Scientist: The binder covers an exposed strand and the neighboring helix of an archaeal HTH bat-type domain-containing protein.

The target sequence is: MIEGDNMSNRLAELNLRYMQVEFSLETGVNLPGSALPEFFPMCEFITLHERTESGLICYLRLEFSHKDKLKGNYGAIKILEVISQTPNSALVKALAGGPVAMIFSRHEDAWWISPTYLNGNGMMMTIRGTTEGLRRIRTELSALVGNGFSVKLGSESLRSPEFIDLLPQKQRLVLDKAIEMGYYSRPRGCTQRDIAEAMNIKQATVSEHLQSAESKIIHSIGK

The starting 64-residue minibinder is: MSEPERRYEDLSSRFKDLEVTVEGGGLVITYIVTDDETDDDFDELWEFIDDPDVADFFKEYLRR

This is the structural model for those sequences.
Amino acid sequence: MIEGDNMSNRLAELNLRYMQVEFSLETGVNLPGSALPEFFPMCEFITLHERTESGLICYLRLEFSHKDKLKGNYGAIKILEVISQTPNSALVKALAGGPVAMIFSRHEDAWWISPTYLNGNGMMMTIRGTTEGLRRIRTELSALVGNGFSVKLGSESLRSPEFIDLLPQKQRLVLDKAIEMGYYSRPRGCTQRDIAEAMNIKQATVSEHLQSAESKIIHSIGK
Amino acid sequence: MSEPERRYEDLSSRFKDLEVTVEGGGLVITYIVTDDETDDDFDELWEFIDDPDVADFFKEYLRR
């Protein structure tokens, strides 16, 4: 009997774990992000768009006292596009280019998930990754901010429903494009056909992926 | 003293402010990072969390 091909499912063999990191504004005082809460009392990571040489292009939810804050230039983030807004909040596409974001941009074996945010109390990061990736994150963060930051390790009990991690990669790519093009804005910024054209796939494929992703996310929130 | 309890006491002496809780049916470790933590130290925490004998110990221990 010949042993079968050991193309064993590497994704099924990933030992992915959760780590939360929390540090105060005082601990991060030398980071450009330490000034951000003065302009945005809440800066929440929603999802990653793309890793780049300059940092993470991602979707953030910002809270502010006045919309003029959306026109500023900030050291930790550069707002690339306002996707939608209310009088005191906005979903934006931004380049996160500070030293902390660069740690995550350089490697793919650990990534932010919800809840990850910066506010007046400091930075909270929820991180999914391999043990090797999480170890690297811990070491590099220690080099940036020194001792005294809090770490929480666990498997399922740390997990908030991270709806983006529940999606197959293809569904995630289609959902990200839809968000980018304003499909979920009110009023909608595009049609599914516009998304399909932008991604060079069939509209039926967009419809199927978005419907499935929406169902998974909504069921995750309702629990 | 049981083996999980000895391991817990050892880890508690080596890591700053180490606490273990049971959340959602699993173990959660919280601690404060220090300069002297090594990669082997970090990996040991994960081995501790994954050990079913440790999980059984903490479920009983925390009920006291």
């Amino acid at each position: 009997m010949i042993e079968g091909d050991n193309m064993s499912n590497r994704l099924a063999e990933l030992n992915l774990r959760y780590m939360q990191v929390e540090f105060s504004l005082e601990t991060g005082v030398n980071l450009p992000g330490s000034a951000l809460p003065e302009f945005f009392p809440m800066c929440e990571f929603i999802t990653l768009h793309e890793r780049t040489e300059s940092g993470l292009i991602c979707y953030l939810r910002l809270e502010f006292s006045h919309k003029d804050k959306l026109k500023g230039n900030y050291g930790a983030i550069k707002i690339l596009e306002v996707i939608s807004q209310t009088p005191n909040s906005a979903l934006v596409k931004a380049l996160a280019g500070g030293p902390v974001a660069m740690i995550f941009s350089r490697h793919e074996d650990a990534w932010w998930i919800s809840p990850t945010y910066l506010n007046g109390n400091g930075m909270m990061m929820t991180i999914r990754g391999t043990t090797e990736g999480l170890r690297r994150i811990r070491t590099e963060l220690s080099a940036l901010v020194g001792n005294g930051f809090s770490v929480k390790l666990g498997s399922e009990s740390l997990r908030s429903p991270e709806f983006i991690d529940l999606l197959p990669q293809k569904q995630r790519l289609v959902l990200d494009k839809a968000i980018e093009m304003g499909y979920y804005s009110r009023p909608r910024g595009c049609t599914q056909r516009d998304i399909a054209e932008a991604m060079n796939i069939k509209q039926a494929t967009v419809s199927e992926h978005l419907q499935s992703a929406e169902s998974k996310i909504i069921h995750s929130i309702g629990k | 003293m049981s083996e999980p309890e000895r391991r817990y006491e050892d880890l508690s002496s080596r890591f700053k402010d180490l606490e273990v809780t049971v959340e959602g049916g699993g173990l959660v470790i919280t601690y404060i990072v220090t300069d002297d933590e090594t990669d082997d130290d970090f990996d040991e925490l994960w081995e501790f969390i994954d050990d079913p004998d440790v999980a059984d110990f903490f479920k009983e221990y925390l009920r006291r």

How do they meet?

Colleague: The binder's second strand pairs with the target's backbone from Gly148 to Leu153, while its second helix covers target Leu134 and Leu153, bordered by Arg17, Arg135 and Arg138. All structures and binding outcomes here are computed predictions, not measurements.

Scientist: The first step is Glu37Gln. In a binder loop, Glu37 rests against target Arg138 and forms a salt bridge with it. What happens without the charge?

Colleague: The ranking hardly moves, so the parent sequence, our best so far, stays. Gln37 only grazes the arginine, suggesting that this bridge is dispensable.

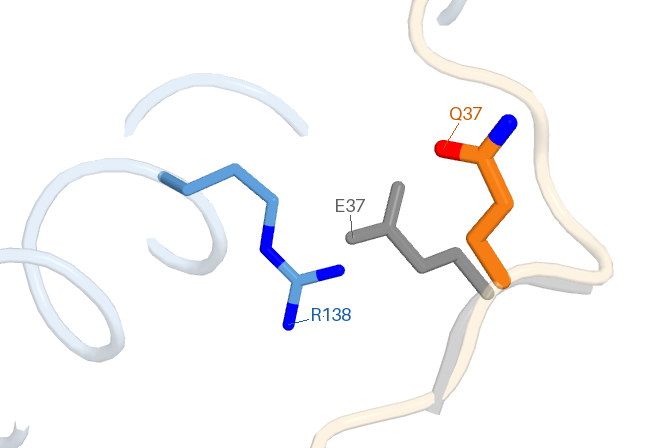
Glu37Gln beside target Arg138, with the old side chain gray, the new one orange and target residues blue. In every panel, a dashed line is a polar contact in that particular model; the text counts only contacts that most of the models share.

Scientist: What about Ile29Phe with Asp50Gln? Ile29 pairs backbones with target Leu153, and Asp50, on the second helix, bridges to target Arg17.

Colleague: Predicted binding is about the same. Phe29 keeps the pairing, which needs no particular side chain, while Gln50 loses the bridge. Binder Asp39 replaces Glu37 as the partner of target Arg138.

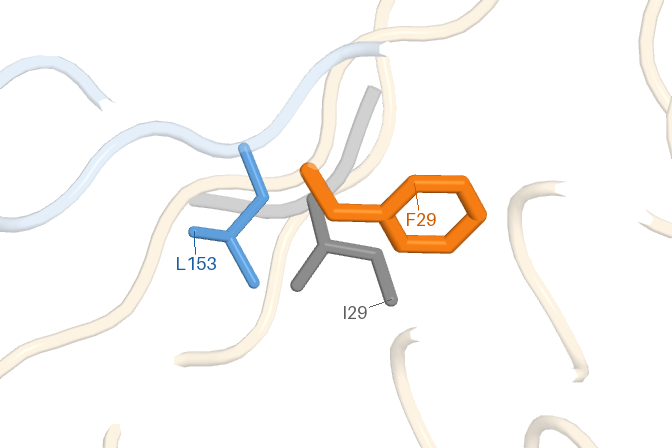
Ile29Phe beside target Leu153.

Scientist: And Glu37Trp, replacing that loop partner of target Arg138 with a large ring?

Colleague: It ranks worse. Trp37 lies against target Arg138 and Ser142, and binder Val33 leaves target Val151. Glutamine loses that contact and the bridge too, so bulk may be the problem.

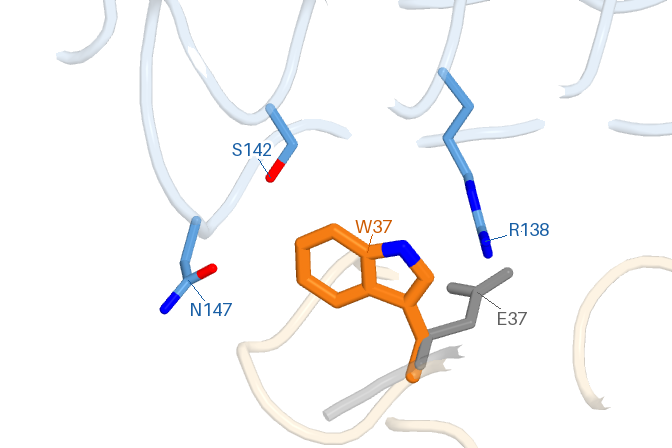
Glu37Trp with target Arg138, Ser142 and Asn147.

Scientist: Next come Tyr31His and Asp43Gln. Tyr31, on the pairing strand, touches target Val151 and Leu153; Asp43, on the second helix, bridges to target Arg135.

Colleague: The pair is computed to be unfavorable. His31 keeps its backbone bond but no longer reaches Leu153, and Gln43 loses the bridge. The smaller ring may cover this hydrophobic patch less well, though neither edit is isolated.

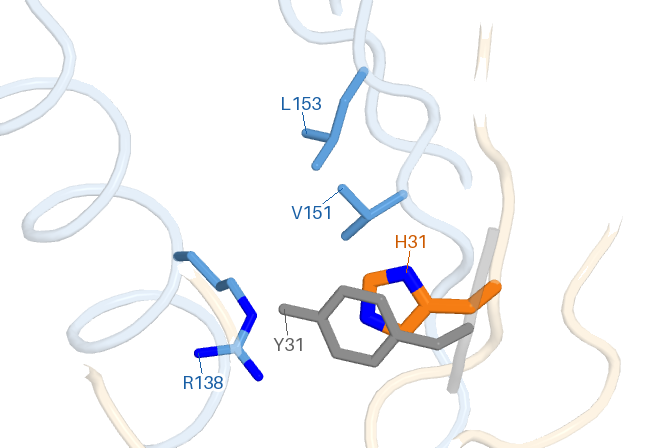
Tyr31His with target Arg138, Val151 and Leu153.

Scientist: How does Asp43Ser fare alone, replacing the same partner of target Arg135?

Colleague: It ranks level with the parent sequence, although Ser43 makes no lasting contact. That bridge seems optional, which points toward histidine as the previous step's trouble.

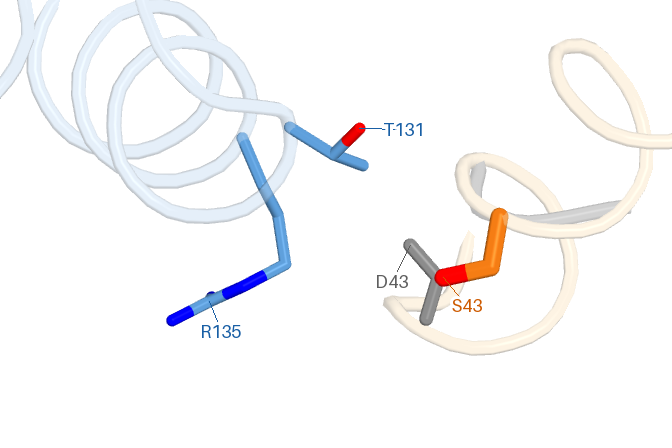
Asp43Ser with target Thr131 and Arg135.

Scientist: What of Glu23Thr, in the first strand? Glu23 has a backbone hydrogen bond to target Ser157.

Colleague: It is computed to be neutral. Thr23 has no persistent contact, so that bond probably contributes little.

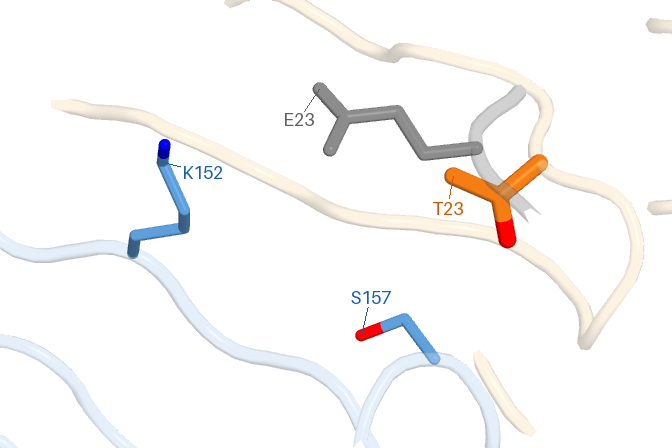
Glu23Thr with target Lys152 and Ser157.

Scientist: Now take Val33Glu with Ala55Leu. Val33 pairs with the backbone of target Gly148 and Phe149 and touches Phe149 and Val151. Ala55, in the third helix, has no regular target contact.

Colleague: Together they are predicted to improve binding, and both enter the parent sequence. Glu33 keeps the pairing and lies along target Arg138, which now bridges to binder Glu33 and Asp39 instead of Glu37. A longer side chain reaching that arginine may help. Leu55 stays off the interface, but its share cannot be separated.

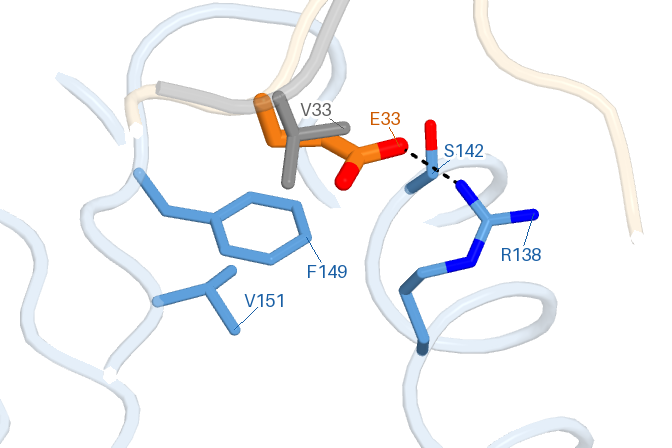
Val33Glu with target Arg138, Ser142, Phe149 and Val151.

Scientist: Then Asp35Ile with Asp50Ala? Loop residue Asp35 has a backbone hydrogen bond to target Asn147, and Asp50 bridges to target Arg17.

Colleague: This step ranks worse. Both interactions disappear, and Ile35 settles against target Gly146. These sites may prefer polar side chains, though either edit could be responsible.

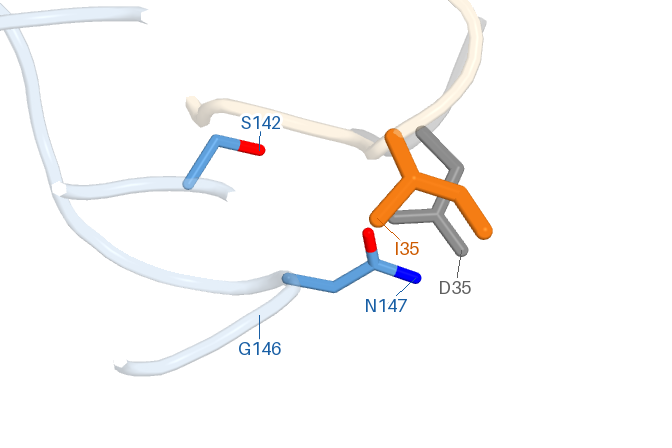
Asp35Ile with target Ser142, Gly146 and Asn147.

Scientist: Thr34Ser trims a loop residue that just brushes target Ser142 and Asn147. Does it matter?

Colleague: Predicted binding is essentially unchanged. Ser34 still skims Asn147, and binder Tyr31 regains a contact with target Leu153. The missing methyl group apparently does little.

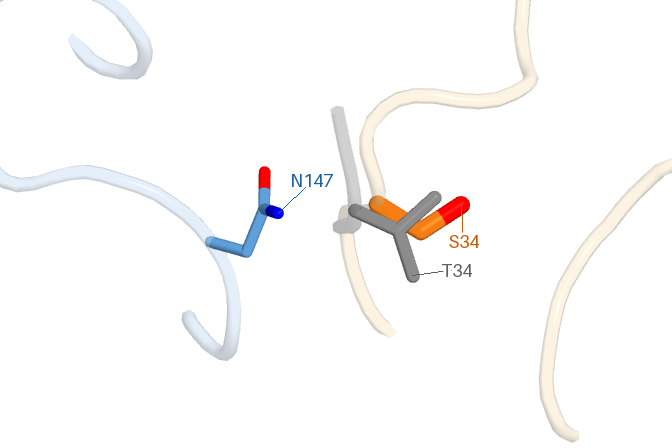
Thr34Ser beside target Asn147.

Scientist: How about Trp46Lys? From the second helix, Trp46 lies against target Arg17, Thr131, Leu134, Leu153 and Gly154.

Colleague: It is predicted to impair binding severely. Lys46 retains only Arg17 and Thr131, placing its positive charge near the arginine's. Binder Phe42 also loses target Met19, and binder Leu45 loses target Leu153. Lost hydrophobic packing and charge repulsion probably combine.

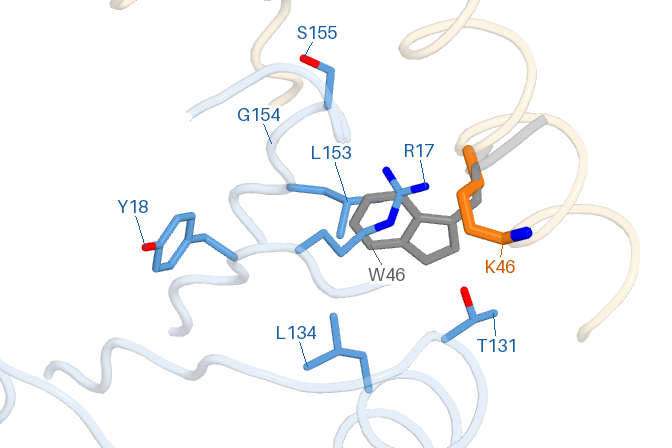
Trp46Lys with target Arg17, Thr131, Leu134 and Leu153.

Scientist: And Asp39Glu with Asp50Thr? On the second helix, Asp39 touches target Arg135, bridges to Arg138 and hydrogen-bonds to Thr139. Asp50 pairs with target Arg17.

Colleague: The combination is computed to be unfavorable. Glu39 keeps Arg135 and Thr139, but both salt bridges go. Losing them together may explain the cost.

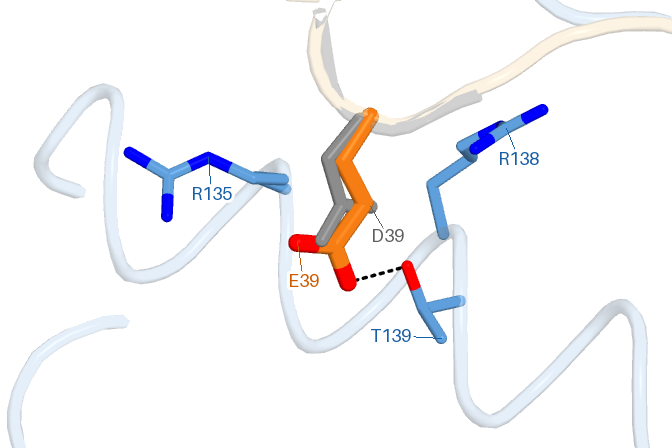
Asp39Glu with target Arg135, Arg138 and Thr139.

Scientist: What does Asp35Asn do, given the aspartate's backbone bond to target Asn147?

Colleague: It ranks about the same. Asn35 hydrogen-bonds to target Ser142 instead, so a similarly sized polar residue seems sufficient.

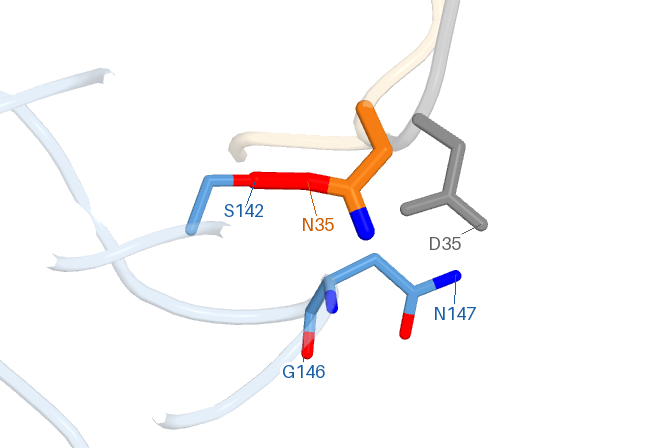
Asp35Asn with target Ser142, Gly146 and Asn147.

Scientist: Consider Leu45Tyr with Asp50Tyr, both on the second helix. Leu45 touches target Leu153, and Asp50 has its bridge to target Arg17.

Colleague: The variant ranks far worse. It cannot be placed reliably on the target, so its contacts are unknown. The large rings might crowd the interface, but that is conjecture.

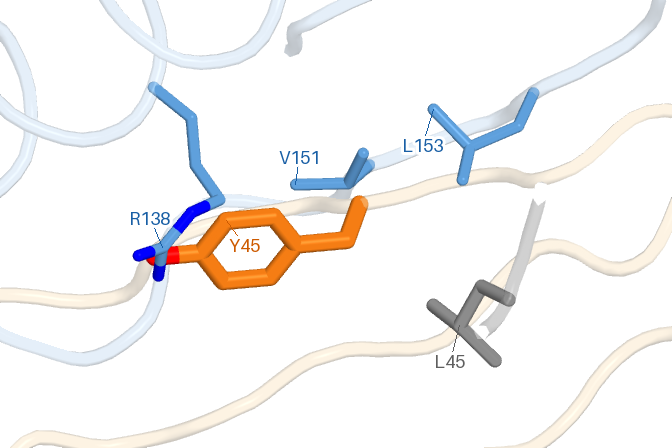
Leu45Tyr, overlaid on the earlier design's pose, with target Arg138, Val151 and Leu153.

Scientist: Glu33Lys reverses a charge. Glu33 bridges to target Arg138, rests against it and Phe149, and pairs with the target strand. What follows?

Colleague: The edit is computed to be favorable and joins the parent sequence. Lys33 keeps the packing and pairing and hydrogen-bonds to target Asn147, which loses its backbone bond with binder Asp35. Binder Tyr31 gains a hydrogen bond to target Arg138 and contact with Leu153. Since either charge is accommodated, reach and hydrogen bonding probably matter more than the bridge.

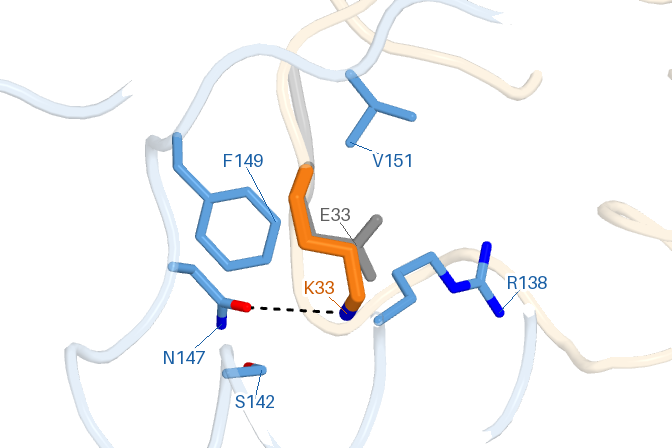
Glu33Lys, with the old binder overlaid on the new pose, near target Arg138, Asn147 and Phe149.

Scientist: What about Phe42Trp with Ile49Lys, on the second helix? Phe42 sits among target Met19, Leu134, Arg135, Arg138 and Leu153; Ile49 touches Leu153.

Colleague: Predicted binding holds steady, and neither edit is kept. Trp42 retains those neighbors except Met19 and hydrogen-bonds to the backbone of target Thr131. Lys49 lies against target Leu153 and Gly154. An aromatic ring and lysine's carbon chain plausibly preserve enough packing.

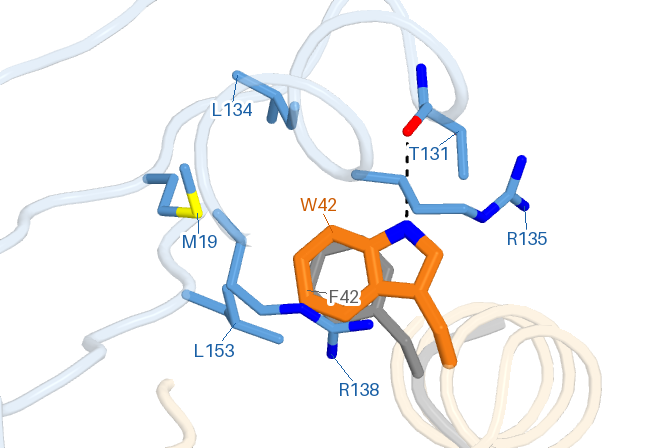
Phe42Trp with target Met19, Thr131, Leu134, Arg135, Arg138 and Leu153.

Scientist: And Tyr31His with Asp39Ser? Tyr31 touches target Val151 and Leu153 and hydrogen-bonds to Arg138. Asp39 touches target Arg135 and bridges to Arg138.

Colleague: They are predicted to impair binding. His31 keeps its hydrogen bonds but again loses Leu153. Ser39 drops the bridge, and binder Lys33 now sits near the like charge of target Arg138. Poorer packing, unbalanced charge or both could be responsible.

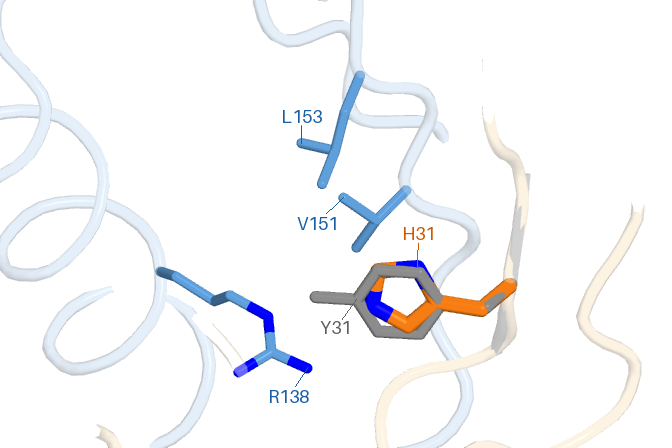
Tyr31His with target Arg138, Val151 and Leu153.

Scientist: Which design comes out best overall?

Colleague: The one carrying Val33Lys and Ala55Leu, which ranks far better than the start and has a confidently predicted interface.

Its sequence is: MSEPERRYEDLSSRFKDLEVTVEGGGLVITYIKTDDETDDDFDELWEFIDDPDVLDFFKEYLRR

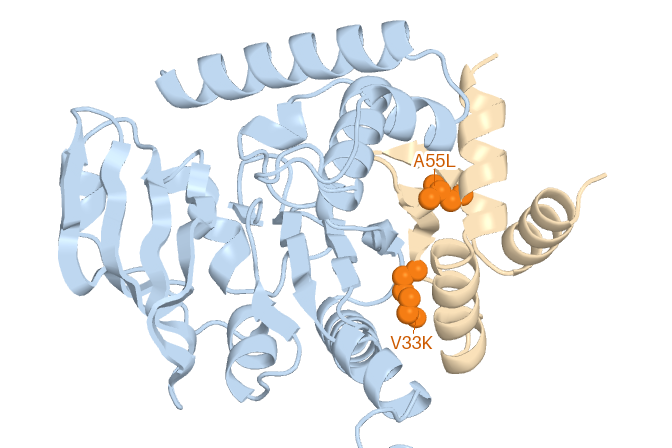
The final complex, with the target pale blue, the binder pale orange and side chains differing from the start as orange spheres.

Scientist: So what does this target want from a binder?

Colleague: The predictions favor backbone pairing through binder positions 29, 31 and 33, with tyrosine at 31 reaching target Leu153 and a long side chain at 33, preferably lysine, lying along target Arg138. On the binder helix, they favor Trp46 and an aromatic at 42 over target Leu134 and Leu153, supported by Leu45 and a long carbon chain at 49, with Asp39 facing target Arg138.

Binder positions 23, 34, 35, 37 and 43 tolerate modest polar replacements. The predictions argue against lysine at 46 and tryptophan at 37. On the evidence of paired edits only, they also discourage histidine at 31, isoleucine at 35, replacing Asp39, and tyrosines at 45 and 50.